Designing a minibinder against a Streptomyces anti-sigma factor antagonist

The binder covers a mostly helical surface of its target, an anti-sigma factor antagonist from Streptomyces. Here alanine, valine and leucine side chains lie among charged and polar residues, with loops completing the site.

Target sequence: MGTHHVTFGLRHRTMGDTLLLLPRGELDAWADQELFPRIADLLDRPGDPALSGVVVDLGAVTFLDAGGLRLLVRLRNRTCLSGTELRLARTPAKVRRVLRLSRLERTFTFLDEPRSPCDKASGRGVPA

Starting binder, 72 residues in three helices and their loops: MSSSYEEKEKLKESIKRKVEIFKFLVEEHPDNEFAKKSLKEYAEIYDNFLKTGEVSKKDMEILESFKKAFSQ

The two are predicted to dock like this:
């Protein structure tokens, strides 16, 4: 544990059958150690409806290193074991670059653009 | 004196943690050349630190490579 002050945080909410995770700040080894158990608990809440998906919104992430890579891989492994689809949203270019340089980019599914913002905002049902 | 010891212990644990992370990544992705290379590099840095108590300037650059990659 060490002496440290926290440079990261996590917000979350469930939208239908999808868990939205909004980490922020520096995703490093400390974040991996602290956030993964919290996320695992959210994925395994007794009494909650089964989740079909998890979206990690990376838009507020300001740094990612090897610890952040492990966090994301552990999340992928956990969602894969439960049959839950993991997607990364609003991935900053710098984070995407780290994933690419670490040869992990293809390991993840990216959800960075909606099908159409006005997809039929005027007439279509867009599934959630 | 004890401050120097504490700083070296923190650095040792930081390097050790990175070695453990790259071991995990190699286990999960055995064909990932970045993970394998990183594991080798960080393990050598760790071993050298255990033997000498120091991290060379070149090895420090390796330890900071994520910061460099992220700040591009």

All structures and outcomes below are computed predictions, plausible but untested by experiment. Edits are always to the binder, and each variant is built on and compared with the best design so far.

1. Problem: How do Phe24 to Tyr and Phe70 to Leu together look for binding? Solution: Poor; predicted binding deteriorates sharply. In helix 1, Tyr24 still lies against the target's Arg70, Val73 and Arg74 and adds a hydrogen bond to Asn77. In helix 3, Leu70 keeps target Phe63 and Val98 but loses Thr62, Leu64, Lys94 and Val95. That smaller footprint is a plausible cause, though this pair cannot separate the edits.

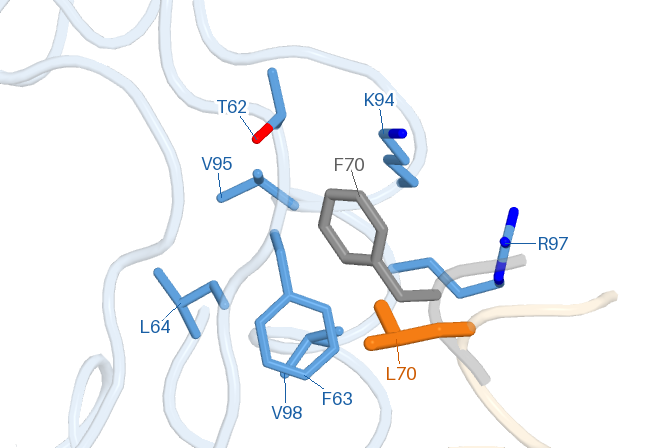
Phe70 to Leu, with the old side chain gray, the new one orange, and target residues including Phe63, Lys94 and Val98 blue. Each close-up shows one of several predicted models, with close polar atoms joined by dashes; the text goes by what most predictions agree on, which may be fewer bonds.

2. Problem: Does Asn32 to Thr hurt binding? Solution: Yes, it is predicted to hurt badly. From the loop after helix 1, Asn32 hydrogen bonds to the target backbone at Ser102 and Arg103. With threonine, the binder cannot be placed reliably on the target. The shorter, branched side chain probably cannot reproduce the amide's bonds.

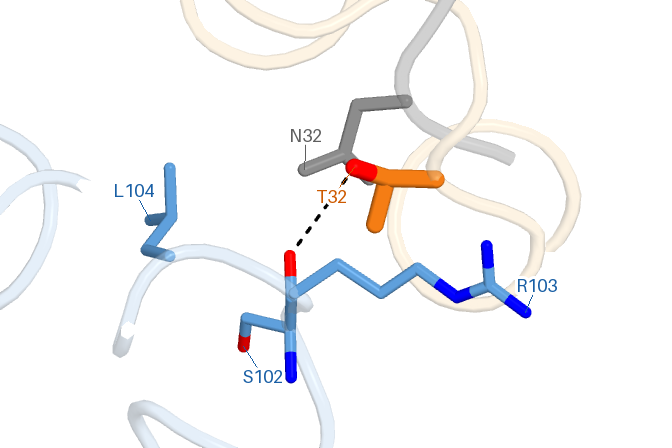
Asn32 to Thr, beside target Ser102, Arg103 and Leu104.

3. Problem: How do Phe49 to Met and Phe66 to Leu alter recognition of the target? Solution: Modelled recognition worsens greatly. Position 49, in helix 2, makes no lasting target contact with either side chain. In helix 3, Phe66 rests on target Asp65, Ala66, Leu69 and Val98, whereas Leu66 holds none of them, and the binder's Phe70 picks up Asp65 and Ala66. Lost interface packing or a disturbed binder core could be responsible.

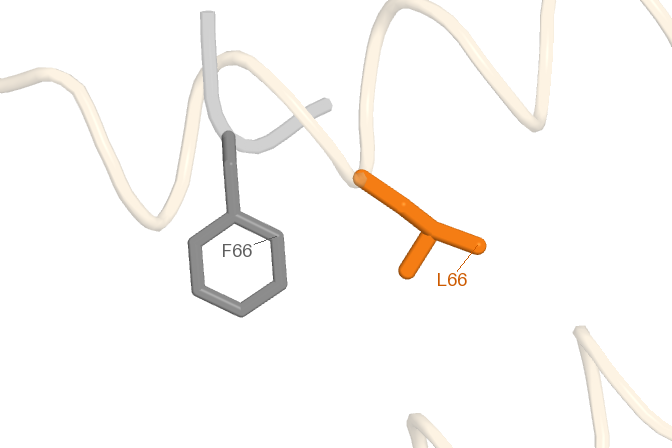
Phe66 to Leu, with the old binder overlaid on the new pose and no target residue near enough to draw.

4. Problem: Does Phe70 to Leu alone leave the target bound more firmly? Solution: No, much less firmly, according to the prediction. The ring's broad patch, including target Phe63, Leu64, Lys94 and Val95, gives way to contact with only Asp65 and Val98. The binder's Phe66 also slips off target Leu69 and Val98. Leucine seems too small here, which could account for variant 1 too.

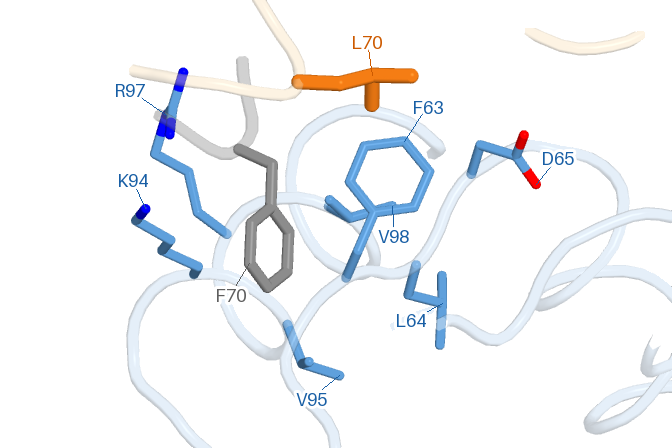
Phe70 to Leu, among target residues including Phe63, Asp65 and Val98.

5. Problem: Does Asn32 to Arg weaken or strengthen association with the target? Solution: It weakens the computed association severely. The bonds to the backbone of target Ser102 and Arg103 vanish, and arginine finds no stable partner. The binder shifts, bringing its Phe24 onto target Ala29, Ala66 and Gly67. Since both a shorter and a longer replacement fare poorly, asparagine's particular geometry appears to matter.

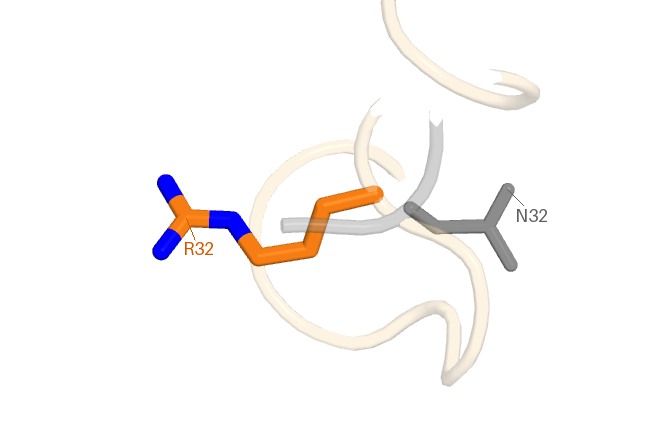
Asn32 to Arg, with the old binder overlaid on the new pose and no target residue within drawing range.

6. Problem: How does His29 to Phe look for binding? Solution: Promising; predicted binding improves. In the loop after helix 1, histidine lies against target Leu104 and Thr107. Phenylalanine keeps both and also reaches Val73, so a nonpolar ring probably suits this largely hydrophobic patch better. This variant becomes the best design so far.

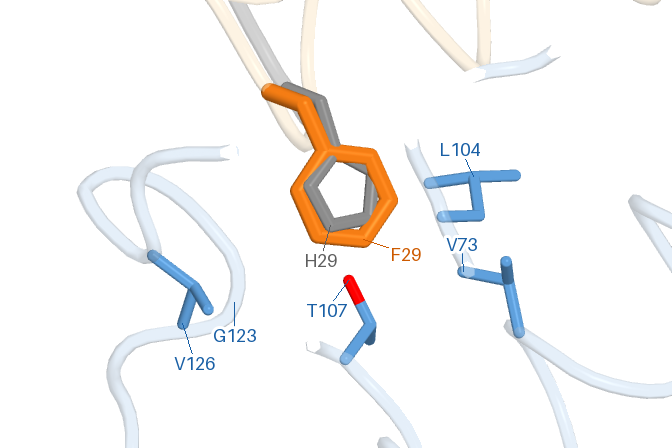
His29 to Phe, with target residues including Val73, Leu104 and Thr107.

7. Problem: Do Ser3 to Leu and Phe66 to Tyr hurt binding? Solution: No, they are predicted to help. Near the binder's N terminus, position 3 has no lasting target contact before or after. Tyr66 gives up target Asp65, Ala66, Leu69 and Val98, while the binder's Phe70 moves onto the first three and leaves Thr62 and Phe63. Variant 3 shows a similar rearrangement with the opposite outcome, so the contacts do not explain the gain. Neither edit can be credited alone, and both are carried forward.

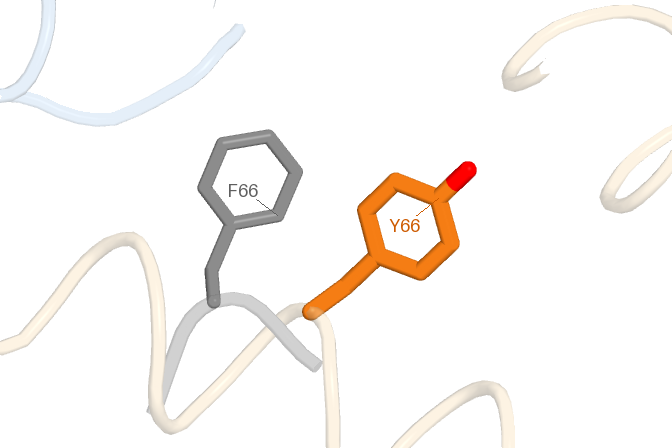
Phe66 to Tyr, with the old binder superimposed on the new pose and no target residue close enough to show.

8. Problem: How does Arg17 to Gln alter recognition of the target? Solution: Predicted recognition is about the same. In this design, Arg17 of helix 1 only grazes target Ala29 and Trp30, and glutamine grazes Ala29 alone, so there seems little to lose. Arginine stays.

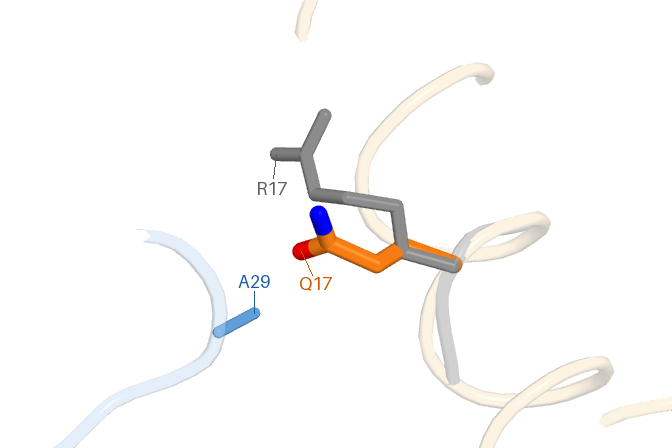
Arg17 to Gln near target Ala29, with the old binder overlaid on the new pose.

9. Problem: Do Phe29 to Ala and Tyr66 to Trp leave the target bound more firmly? Solution: No, the expected hold is far weaker, and no dependable binding arrangement emerges. Alanine removes the ring that sits against target Val73, Arg76, Leu104 and Thr107. Tryptophan adds bulk where tyrosine has no regular target partner and might crowd the binder's own helices. Either edit, or both, could be to blame.

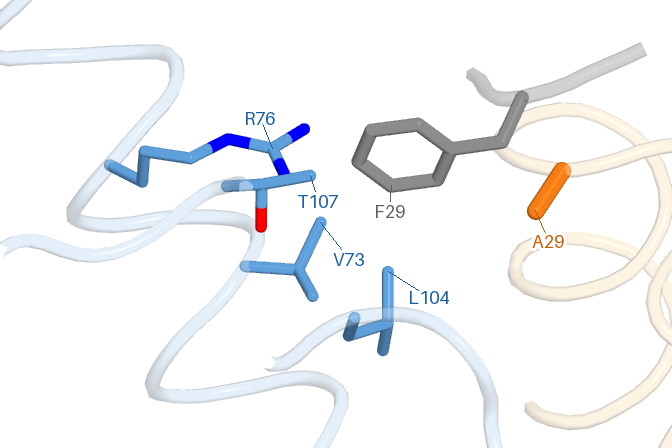
Phe29 to Ala, beside target Val73, Arg76, Leu104 and Thr107.

10. Problem: Does Ser71 to Glu weaken or strengthen the association? Solution: It does neither appreciably in the model. At the end of helix 3, serine brushes target Phe63, and the longer glutamate settles against it. The backbone of binder Ala69 also gains a hydrogen bond to target Arg97. These contacts may be too exposed to add much, and the edit is not kept.

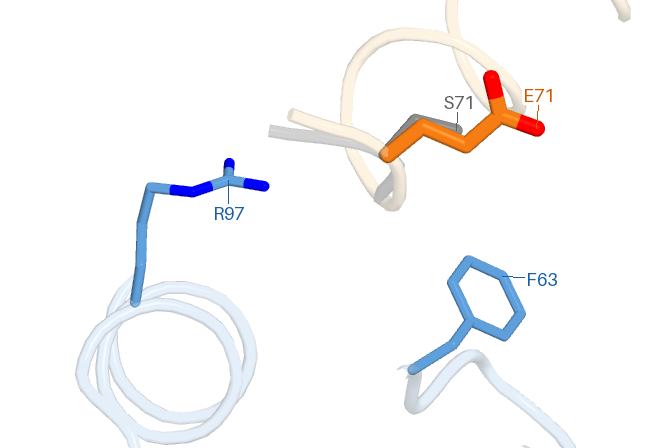
Ser71 to Glu, with target Phe63 and Arg97.

11. Problem: How does Glu7 to Arg look for binding? Solution: Unremarkable, with predicted binding essentially unchanged. Neither side chain engages the target consistently from this early part of helix 1, which probably explains why reversing the charge matters so little. Glutamate remains.

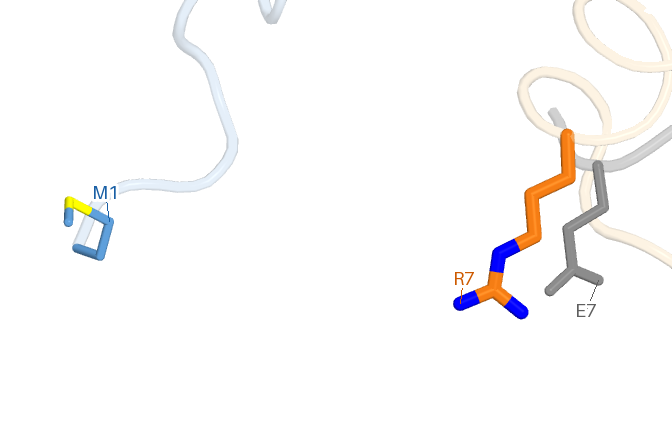
Glu7 to Arg, with target Met1.

12. Problem: Do Glu28 to Ala and Phe34 to Ile hurt binding? Solution: Yes, computed binding suffers heavily. In helix 1, Glu28 hydrogen bonds to target Asn77, while alanine merely skims Asn77 and Val73. In helix 2, Ile34 retains target Ser102 and Arg103 but loses the ring's contact with Leu101. A polar bond and hydrophobic packing disappear together, so their separate costs are unknown.

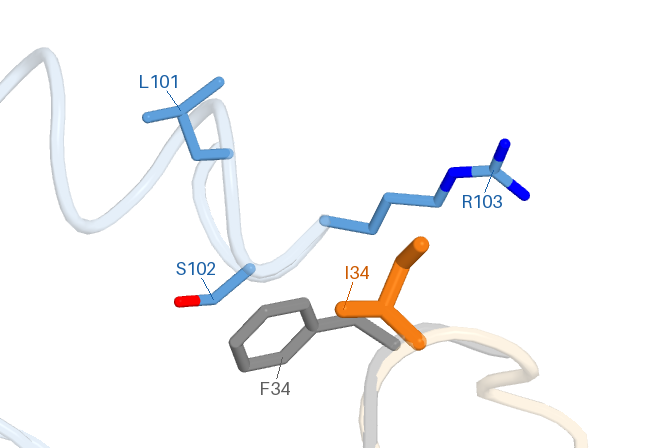
Phe34 to Ile near target Leu101, Ser102 and Arg103, with the old binder overlaid on the new pose.

13. Problem: How does Lys10 to Met alter recognition of the target? Solution: Modelled recognition hardly changes. Neither residue makes a persistent target contact from this helix 1 position, so methionine's nonpolar side chain presumably has nothing to bury itself against. Lysine is retained.

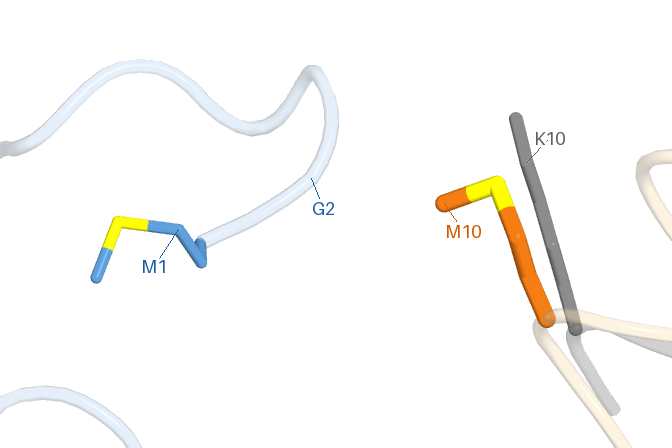
Lys10 to Met, with target Met1 and Gly2.

14. Problem: Does Phe70 to Trp leave the target bound more firmly? Solution: No, less firmly in the prediction. Tryptophan keeps target Asp65, Ala66, Leu69 and Val98 and adds Phe63, while the backbone hydrogen bond to target Arg97 passes from binder Gln72 to Ala69. These contacts do not explain the decline, though the larger ring may fit awkwardly. Phenylalanine stays.

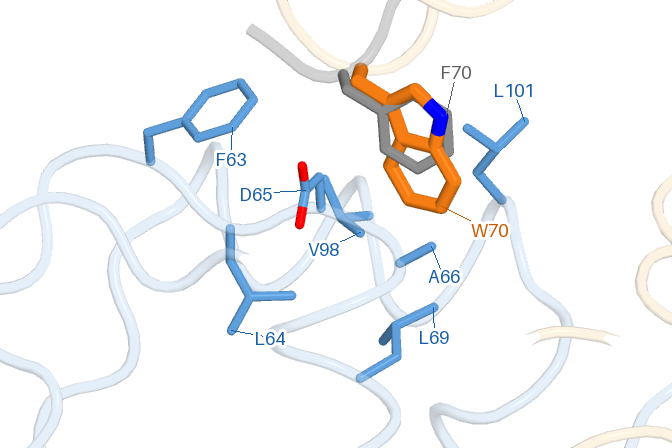
Phe70 to Trp, among target residues including Phe63, Asp65, Leu69 and Val98.

15. Problem: Do Ile21 to Gln and Asn32 to Gln weaken or strengthen the association? Solution: They greatly weaken the predicted association, leaving the binder's placement uncertain. In helix 1, a polar side chain replaces the isoleucine nestled against target Ala66 and Arg70. In the loop, an extra methylene may displace the amide from the backbone of target Ser102 and Arg103. That fits variants 2 and 5, but neither edit is isolated here.

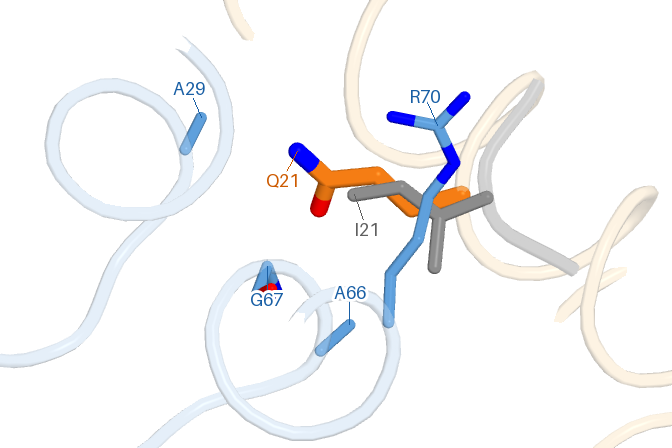
Ile21 to Gln, beside target Ala29, Ala66, Gly67 and Arg70.

16. Problem: How does Asn48 to Thr look for binding? Solution: Neutral; expected binding stays about level. This helix 2 position has no sustained target contact with either residue. Elsewhere, target Arg97 trades the backbone of binder Gln72 for that of Ala69, apparently an even exchange. The edit is dropped.

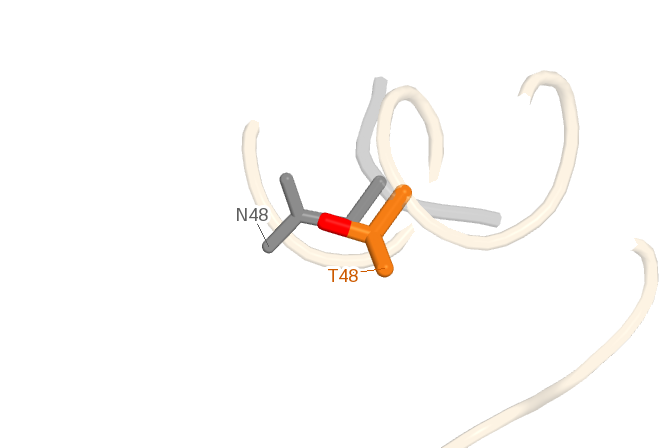
Asn48 to Thr, with no target residue near enough to appear.

17. Problem: Does Lys18 to Tyr hurt binding? Solution: No, it helps predicted binding. From helix 1, lysine leans only on target Ala66. Tyrosine covers Ala29, Asp65 and Ala66 and hydrogen bonds to both Asp65 and the Ala29 backbone. Nearby, binder Arg17 and Ile21 gain contact with target Ala29, and Arg17 bonds to target Gln33. These gains seem to outweigh binder Leu25 leaving target Val73, and binder Asn32 and Phe34 releasing target Arg103. The edit is kept.

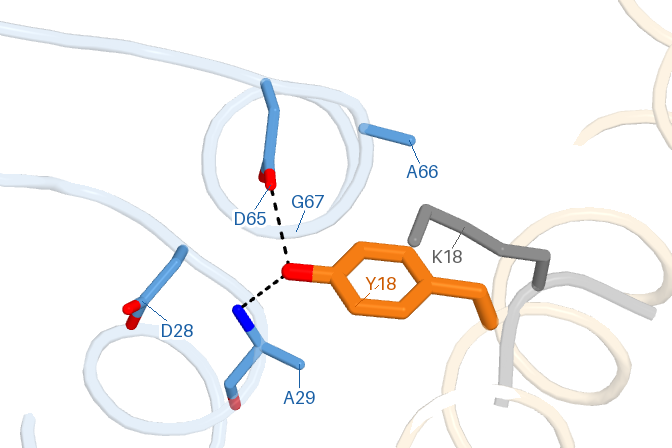
Lys18 to Tyr, with target residues including Ala29, Asp65 and Ala66.

The best design overall is variant 17, which carries Ser3 to Leu, Lys18 to Tyr, His29 to Phe and Phe66 to Tyr. It is predicted to bind far better than the starting design, and its interface is modelled with confidence.

Final sequence: MSLSYEEKEKLKESIKRYVEIFKFLVEEFPDNEFAKKSLKEYAEIYDNFLKTGEVSKKDMEILESYKKAFSQ

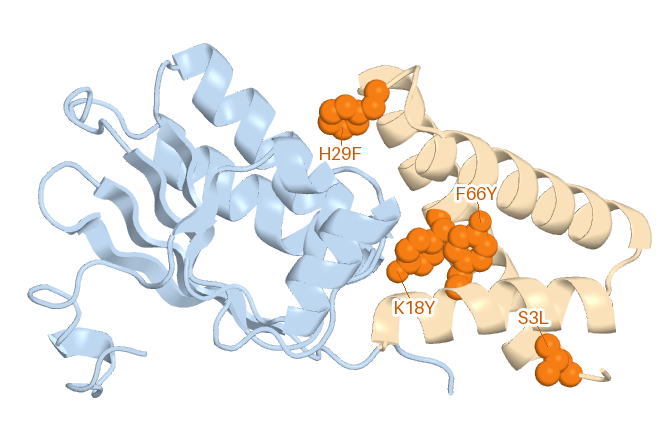
The whole final complex, with the target pale blue, the binder pale orange, and side chains that differ from the start as orange spheres.

For this target, the predictions favor well-sized aromatic rings across the interface. Binder position 70 does best with phenylalanine, which in the final design covers target Phe63, Asp65, Ala66 and Val98. Position 29 prefers phenylalanine to histidine against target Val73, Leu104 and Thr107. Position 18 benefits from tyrosine, which offers both packing and hydrogen bonding around target Ala29 and Asp65. The clearest polar preference is asparagine at position 32, bonded to the target backbone at Ser102.

The predictions also support keeping binder Ile21 against target Ala66 and Arg70, Glu28 bonded to target Asn77, and Phe34 against target Leu101, although that evidence comes only from paired edits. Likewise, binder Leu3 and Tyr66 are supported only as a pair.

The edits to avoid, on these predictions, are leucine or tryptophan at position 70 and threonine or arginine at position 32. Every variant that swaps an interface phenylalanine for a nonaromatic residue fares much worse. The edits tried at binder positions 7, 10, 17, 48 and 71, where target contact is faint or absent beforehand, make little predicted difference.